# A nanobody interface with an ArsR family regulator

Target, an ArsR family transcriptional regulator from Epsilonproteobacteria: MDINKKVLLLAIYKKEPQEALLDVITMLEGSHLFTRKEGKKLLKELKEEDLINAAGLTVKGMVLAKNIEEEFKL

Starting binder, a 118-residue nanobody (VHH): EVQLVESGGGLVQPGRSLTLSCAASGFTGSAFAMGWYRQAPGKQRELVAAITKRGIYYADSVKGRFTISRDNAKNSIYLQMNSLRPEDTALYYCAALSDERSSLVAYWGQGTQVTVSS

Predicted structure:
Amino acid sequence: MDINKKVLLLAIYKKEPQEALLDVITMLEGSHLFTRKEGKKLLKELKEEDLINAAGLTVKGMVLAKNIEEEFKL
Amino acid sequence: EVQLVESGGGLVQPGRSLTLSCAASGFTGSAFAMGWYRQAPGKQRELVAAITKRGIYYADSVKGRFTISRDNAKNSIYLQMNSLRPEDTALYYCAALSDERSSLVAYWGQGTQVTVSS
């Protein structure tokens, strides 16, 4: 999995319940990690892979996000 | 206050090598990942290499030529750049991704210029 996709999935995992997925993209764009266009492309890929849906993280997405957190955590 | 300070940039001929350094200080939380990005004139900033607890990642354009490493004792990361090409010309930024209060926060250095020219 691409590292930018991992970062996005992890950011979605850590978002506040009231924040929308596009709010997460806006935050990451403001941090210069990737552009808004790149963020929207990655969201589409996460949806196609059944890692996120309209309600947020799927069960599959939650499991993967927890594994990514452990990979990154120092 | 988190500070990232890059050094090691310069003007070099194609085929030569450079080593970039990034010293990090001021972290009070967990640093998830550190890495190098670059931005050439008229282009978007792109990831070059990243290092996490369990992983090292490279952009396809630099695999086999660049090596990222970390010295935990000095809280520093390095980028060894071999076989430099004109297309590697860019401003190189050190970045750190930190976990802060239910949010990922990115920190950036000021950048160090690498110019590869005949």
């Amino acid at each position: 999995m691409d590292i930018n996709k991992k970062v996005l999935l992890l950011a979605i995992y850590k978002k506040e319940p009231q924040e929308a997925l596009l709010d997460v993209i806006t935050m990451l764009e403001g941090s210069h990690l990737f552009t808004r266009k790149e963020g929207k492309k990655l969201l589409k890929e996460l949806k196609e892979e059944d890692l996120i849906n309209a309600a947020g993280l799927t069960v599959k997405g939650m499991v993967l996000a927890k594994n990514i957190e452990e990979e990154f955590k120092l | 206050e988190v500070q990232l300070v890059e050094s090691g940039g310069g003007l070099v001929q194609p085929g030569r090598s450079l080593t970039l350094s990034c010293a990090a200080s001021g972290f009070t939380g967990s640093a998830f990942a550190m890495g190098w990005y670059r931005q050439a004139p008229g282009k978007q900033r792109e990831l070059v290499a990243a290092i996490t607890k369990r992983g090292i990642y490279y952009a396809d354009s630099v695999k086999g030529r660049f090596t990222i490493s970390r010295d935990n004792a000095k809280n520093s990361i390095y980028l060894q750049m071999n076989s430099l090409r004109p297309e590697d010309t860019a401003l190189y930024y050190c970045a750190a991704l930190s976990d802060e209060r239910s949010s990922l926060v990115a920190y950036w250095g000021q950048g160090t210029q690498v110019t590869v020219s005949s």

The site is largely helical. The binder's CDR1 and CDR2 loops meet the target's C-terminal stretch, Glu69 to Leu74, and CDR2 also reaches target Ile3 and Lys6. CDR3 lies against the target helix bearing Val7, Leu10, Ala11 and Lys14, and joins the framework in covering target Ser31 to Leu33. Numbering is sequential along each chain and follows no antibody scheme.

All structures and binding outcomes here are computed rather than measured. Each candidate is compared with the parent sequence, the best design up to that point.

## The CDR loops at the target's C-terminus and Lys14

Does F32L reduce the binder's affinity for the target?

No, it raises the predicted affinity. In CDR1, Phe32 rests against target Leu10, Lys14, Glu69, Phe72 and Lys73, while leucine keeps only Phe72 and Lys73. The loss of contacts does not explain a gain, though a smaller hydrophobic side chain may fit more easily than a rigid ring. F32L enters the parent sequence.

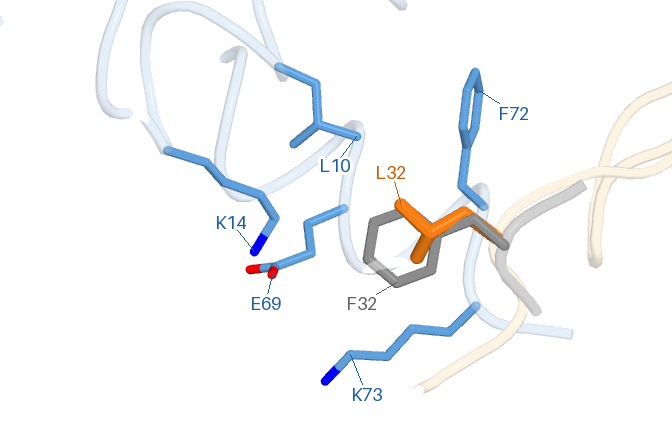
F32L with target Leu10, Lys14, Glu69, Phe72 and Lys73, showing the old side chain in gray, the new one in orange and target residues in blue. The close-ups each come from a single predicted structure, whose polar contacts are dashed; some don't hold up in repeat predictions, and the text doesn't count them.

Does K53F+D99V weaken or strengthen the binder's grip?

It greatly weakens the predicted grip. Binder Lys53, in CDR2, lies against target Lys73 and makes a backbone hydrogen bond with Glu71. Binder Asp99, in CDR3, forms a salt bridge with target Lys14. The candidate cannot be placed reliably on the target, so its contacts are unknown. Valine cannot make that salt bridge, but either edit could be responsible, and neither is kept.

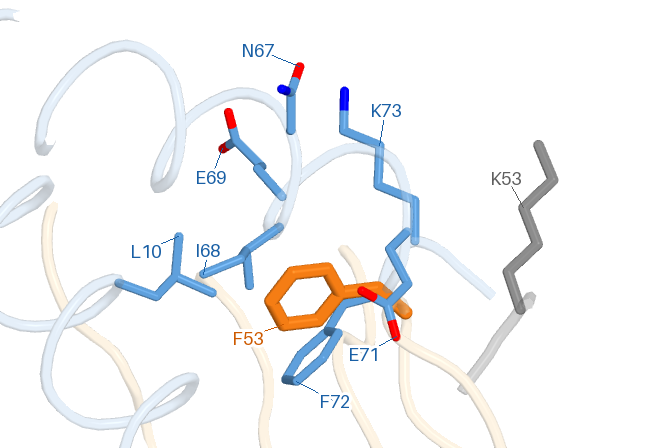
K53F, laid onto the parent's pose, near target Glu69, Glu71, Phe72 and Lys73.

Does S103R hurt binding?

No, it is predicted to help. Ser103 in CDR3 has no consistent partner, whereas the long, positive arginine forms a salt bridge with Glu19 in a target loop. This pairing seems to outweigh the loss of packing between binder Asp99 and target Lys14. S103R is carried forward.

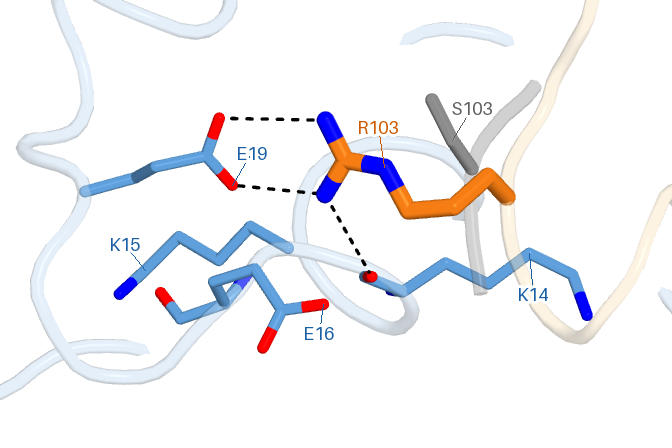
S103R with target Lys14, Lys15, Glu16 and Glu19.

Does A31V+R54K lower affinity?

No, the computed affinity rises. Both positions keep their backbone hydrogen bonds and packing, CDR1 residue 31 with target Leu74 and CDR2 residue 54 with target Glu71. Nearby, binder Lys53 gains a hydrogen bond to the backbone of target Glu70. Valine offers more nonpolar surface and lysine preserves the positive charge, but their contributions cannot be separated. Both edits join the parent sequence.

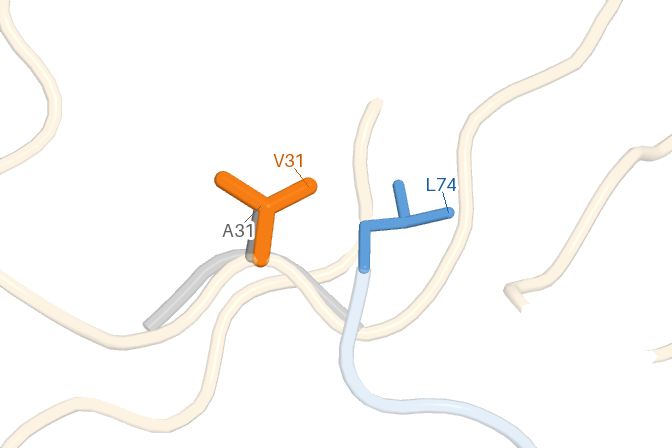
A31V beside target Leu74.

## CDR2 and CDR3 along the target's N-terminal helix

Does T52W+R103H loosen or tighten the binder's hold?

It loosens the modelled hold sharply. In CDR2, Thr52 touches target Phe72; tryptophan also reaches Ile3 and Glu71, hydrogen bonding to the latter. Binder Arg103 has a salt bridge to target Glu19 and a hydrogen bond to the Lys14 backbone. The mostly neutral histidine instead hydrogen bonds to Glu19 and touches target Met27.

Despite the new contacts, binder Lys53 loses its backbone bonds to target Glu71 and Phe72. Crowding of CDR2, the lost charge or both may be to blame. The parent sequence stands.

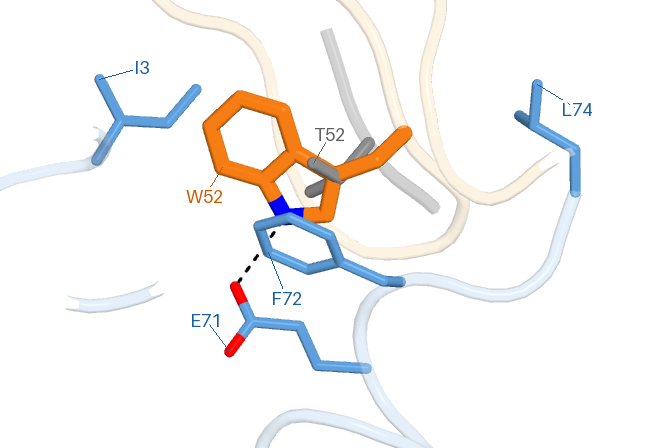
T52W with target Ile3, Glu71, Phe72 and Leu74.

Is A50W harmful to binding?

Yes, predicted binding is far worse. Ala50 in CDR2 only grazes target Ile3. Tryptophan packs against it, but binder Leu104 loses target Leu10, and binder Arg103 loses its bond to the target's Lys14 backbone. The large ring may shift the binder enough to disturb CDR3. Alanine stays.

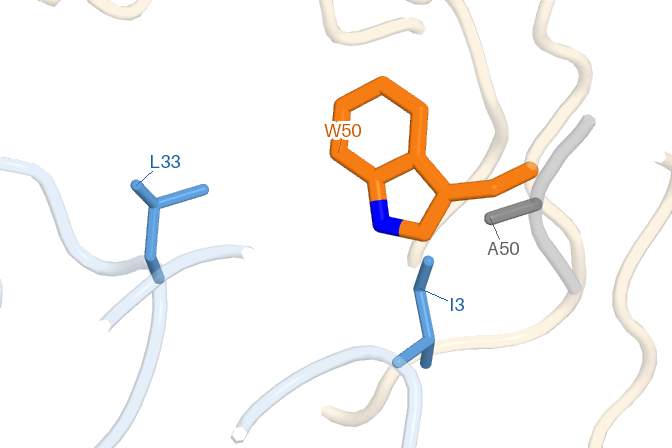
A50W with target Ile3 and Leu33.

Does R103K+L104Q reduce affinity for the target?

Yes, the predicted reduction is large. Binder Lys103 keeps the salt bridge with target Glu19 but lacks arginine's bond to the Lys14 backbone. Next door in CDR3, Leu104 covers target Leu10, Ala11 and Lys14, while glutamine meets only Ala11. A polar amide probably suits this nonpolar surface poorly, although the pair does not isolate that effect. Both edits are dropped.

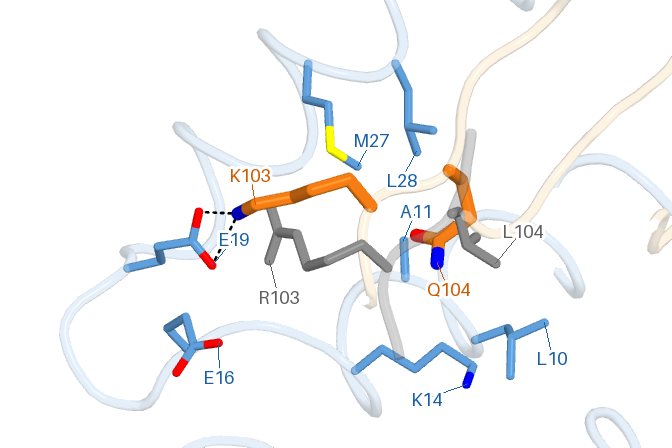
R103K+L104Q with target Leu10, Ala11, Lys14 and Glu19.

Does T52M+L104T weaken or strengthen the grip?

The computed grip becomes much weaker. Binder Met52 keeps target Phe72 and adds Ile3, but the short Thr104 holds only target Ala11, giving up Leu10 and Lys14. Hydrogen bonds to target Lys6 and the Lys14 and Glu70 backbones also vanish. The result again suggests a need for leucine's reach at 104, though the larger residue at 52 may share the blame. The parent sequence is unchanged.

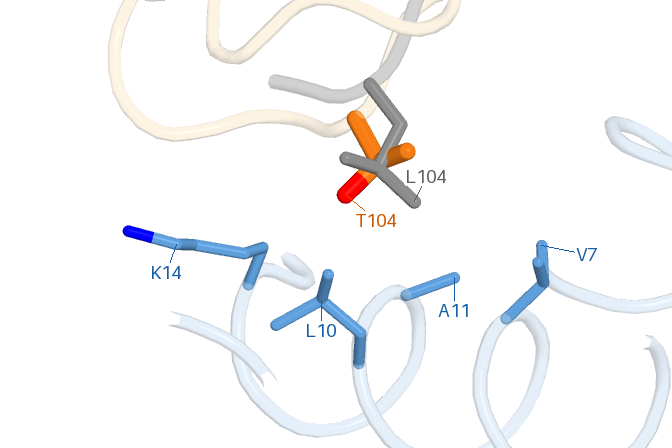
L104T with target Val7, Leu10, Ala11 and Lys14.

Does T52L hurt binding?

Yes, modelled binding suffers. Leucine keeps threonine's contact with target Phe72 and adds Glu71. However, binder Lys53 and Arg103 lose their bonds to the backbones of target Glu70 and Lys14, respectively. Because this edit comes alone, it gives more direct support to the inference that position 52 prefers a small residue. Threonine remains.

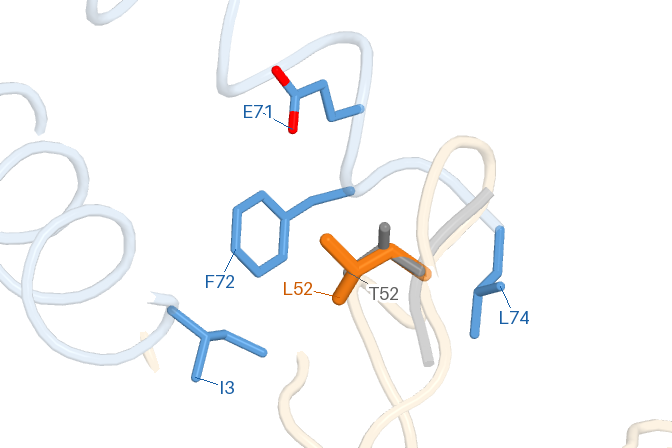
T52L with target Ile3, Glu71, Phe72 and Leu74.

Does Y57M lower the binder's affinity?

Yes, predicted affinity falls. Tyr57 in CDR2 both rests on target Ile3 and hydrogen bonds to target Lys6. Methionine preserves the packing but has no hydroxyl, and the missing bond is a likely cost. Framework Tyr37 also parts from target Leu33. The edit is set aside.

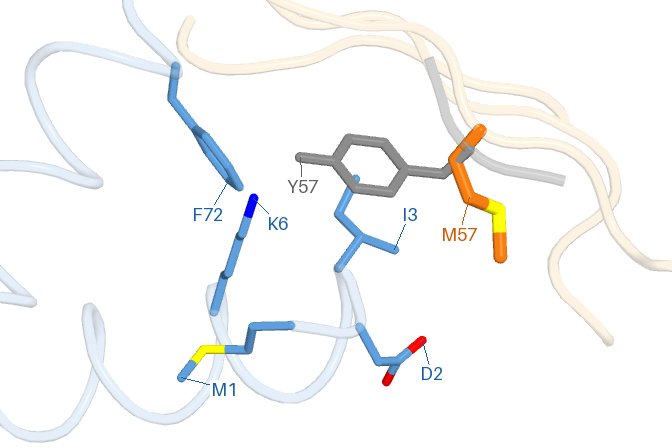
Y57M with target Ile3, Lys6 and Phe72.

## Around the target's Glu71, Glu19 and Leu33

Does K54Y+R103F make the grip weaker or stronger?

Far weaker, by prediction. Binder Tyr54 retains lysine's contacts with target Glu71 and adds packing on Glu70. Binder Phe103 settles against target Met27, without arginine's bonds to Glu19 and Lys14. Each edit removes a positive charge beside a glutamate, which aromatic packing apparently fails to repay, though their shares are unknown. Neither is retained.

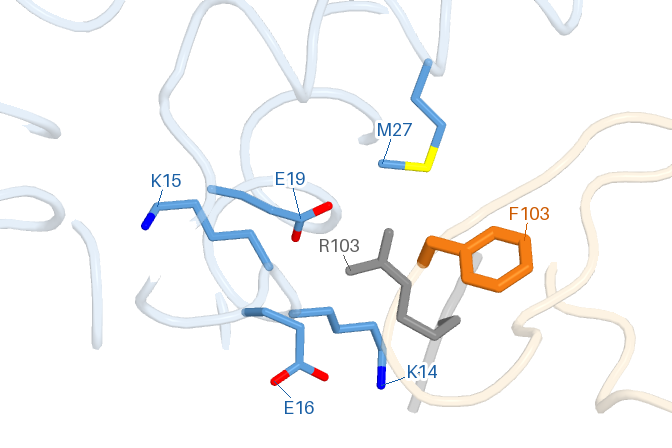
R103F with target Lys14, Glu16, Glu19 and Met27.

Does A106L impair binding?

Yes, it is expected to. Ala106 in CDR3 touches target Leu33, and leucine extends to Ser31 as well. New contacts form elsewhere with target Ile3 and Asn4, but binder Lys53 and Arg103 lose their bonds to the backbones of target Phe72 and Lys14. The extra bulk may tilt the binder, so that some contacts come at the price of others. Ala106 stays.

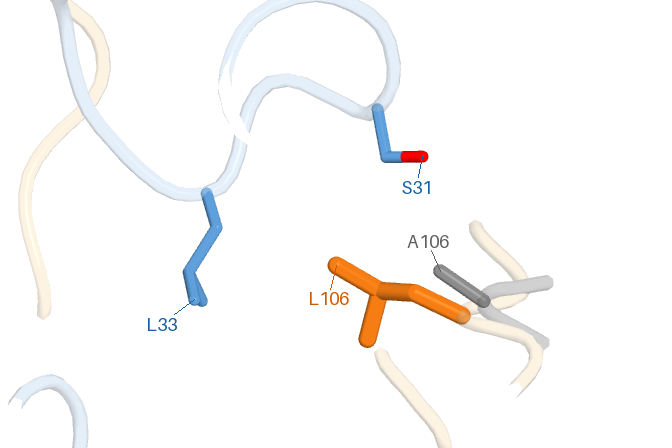
A106L with target Ser31 and Leu33.

Does K54S reduce affinity?

Yes, it reduces the computed affinity. Serine keeps the backbone bond with target Glu71 but loses lysine's packing there, and neighboring binder Lys53 loses its backbone bond with target Phe72. Lysine's length, its charge or both probably help seat CDR2. The parent sequence keeps Lys54.

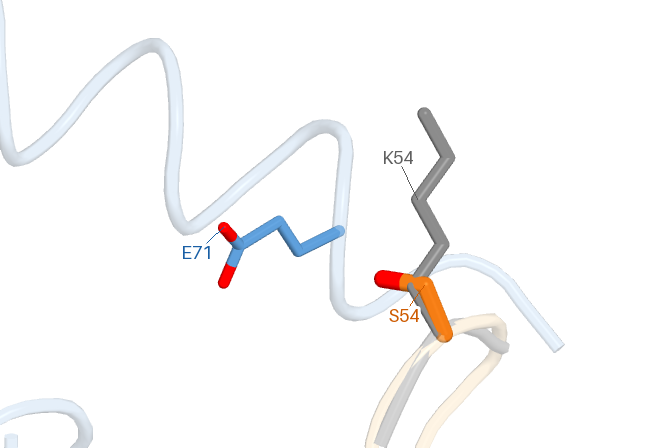
K54S beside target Glu71.

Does L97I+A106H weaken or strengthen the hold on the target?

It weakens the predicted hold severely. In CDR3, residue 97 contacts target Val7 as either leucine or isoleucine. Binder His106 meets target Ser31 in place of Leu33, which also loses framework Tyr37. Uncovering that hydrophobic residue may be costly, but isoleucine's different branching could matter too. Both edits are discarded.

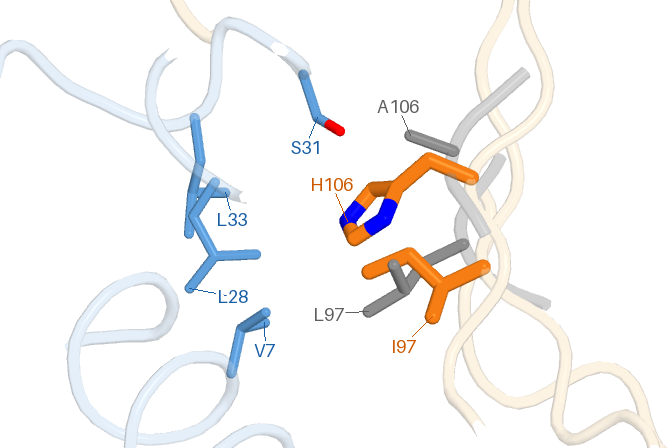
L97I+A106H with target Val7, Leu28, Ser31 and Leu33.

## The helical face from target Ile3 to Lys14

Does Y57L hurt binding?

Yes, predicted binding drops steeply. Leucine still touches target Ile3 but cannot supply tyrosine's hydrogen bond to Lys6. Binder Ala50 and Thr52 now pack against Ile3 too, while binder Lys53 loses its backbone bond with target Glu71. This rearrangement of CDR2 may explain why leucine costs more than methionine. Tyrosine is retained.

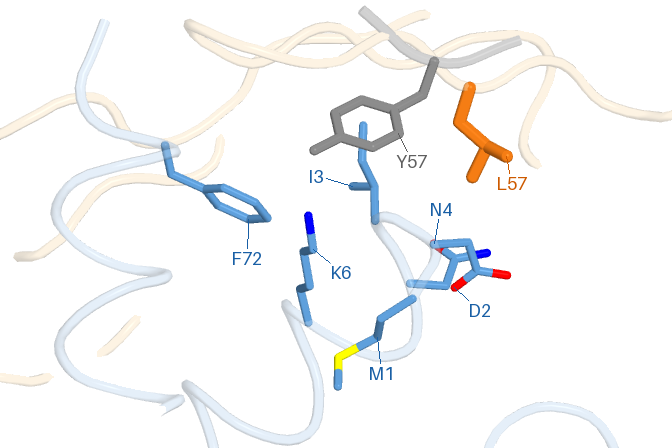
Y57L with target Ile3, Asn4, Lys6 and Phe72.

Does D99Y lower affinity for the target?

Yes, modelled affinity declines. Binder Asp99 pairs with target Lys14 but sits near the like-charged Glu69. Tyrosine removes that repulsion, packs against both residues and hydrogen bonds to Glu69. Yet the salt bridge goes, along with the contacts that binder Arg103 and Leu104 make with Lys14. Holding this lysine appears to matter more than relieving the repulsion, and Asp99 stays.

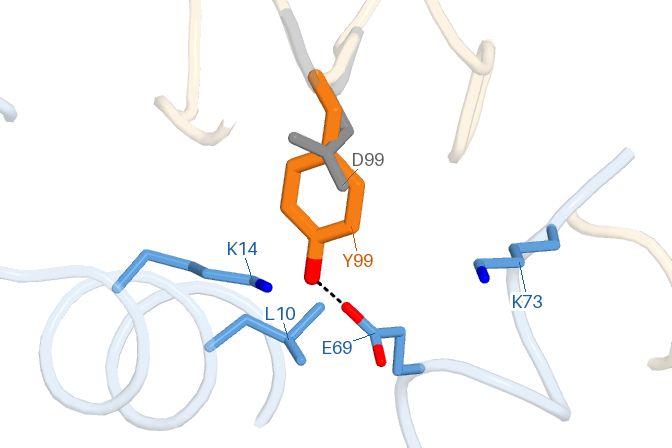
D99Y with target Leu10, Lys14, Glu69 and Lys73.

Does A33N loosen or tighten the grip?

It loosens the predicted grip. Ala33 in CDR1 just brushes target Leu74, and asparagine adds only glancing contacts with Ile3, Val7 and Phe72. Hydrogen bonds to the target's Glu70 and Lys14 backbones are lost elsewhere. An amide without a partner among hydrophobic residues is a plausible liability. The edit is not kept.

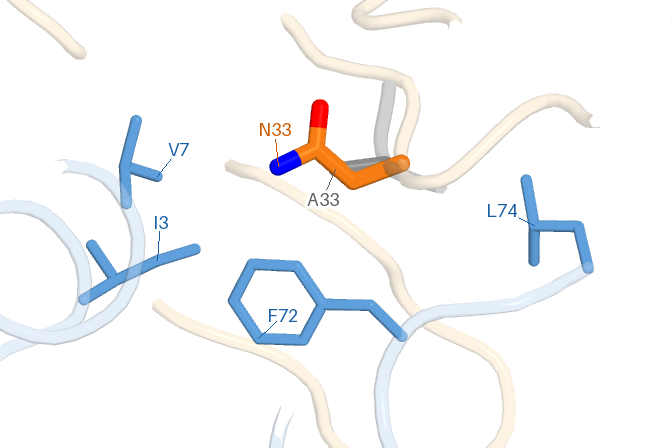
A33N with target Ile3, Val7, Phe72 and Leu74.

Does Y57N harm binding?

Yes, computed binding is worse. Asparagine maintains contact with target Ile3 but makes no hydrogen bond to Lys6, presumably because it is too short. Polarity alone does not seem to replace tyrosine, and the parent sequence stands.

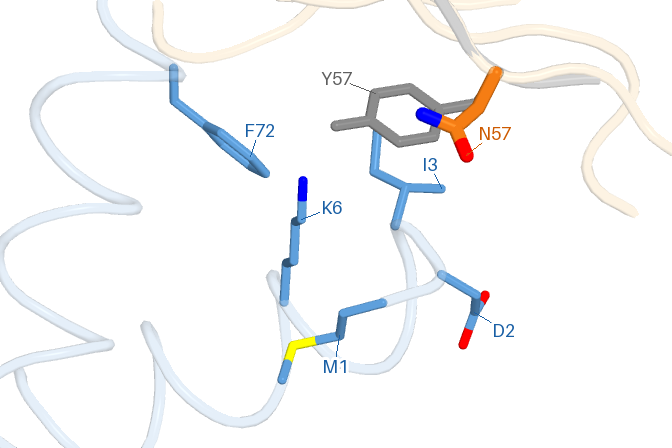
Y57N with target Ile3, Lys6 and Phe72.

## The whole interface

The best design in the series carries A31V+F32L+R54K+S103R. Its interface is confidently modelled, and it is predicted to bind far better than the starting binder.

Its sequence: EVQLVESGGGLVQPGRSLTLSCAASGFTGSVLAMGWYRQAPGKQRELVAAITKKGIYYADSVKGRFTISRDNAKNSIYLQMNSLRPEDTALYYCAALSDERSRLVAYWGQGTQVTVSS

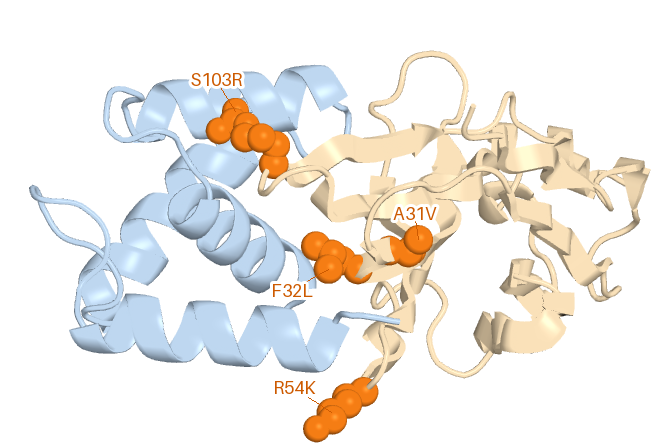
The whole final complex, with the target in pale blue, the binder in pale orange and side chains that differ from the start as orange spheres.

At the target's C-terminus, the predictions favor backbone hydrogen bonding through binder Val31, Lys53 and Lys54. Leucine is preferred to phenylalanine at binder position 32, and a long, positive side chain suits position 54 beside target Glu71. At binder position 57 they favor tyrosine, the only residue tried that both packs against target Ile3 and bonds to Lys6.

In CDR3, they favor complementary charges, with Asp99 facing target Lys14 and Arg103 facing target Glu19. Nonpolar packing accompanies these, with binder Leu97 on target Val7, binder Leu104 across target Leu10, Ala11 and Lys14, and binder Ala106 on target Leu33. Framework Tyr37, Arg45 and Trp108 complete the contact with target Ser31 to Leu33, though no edit tests them.

The predictions argue against extra bulk at binder positions 33, 50, 52 and 106, and against removing the charge at 99. On the less direct evidence of paired edits, they also disfavor a neutral residue at 103 or a polar one at 104. Added packing tends to fare poorly on this target when it displaces existing hydrogen bonds and salt bridges.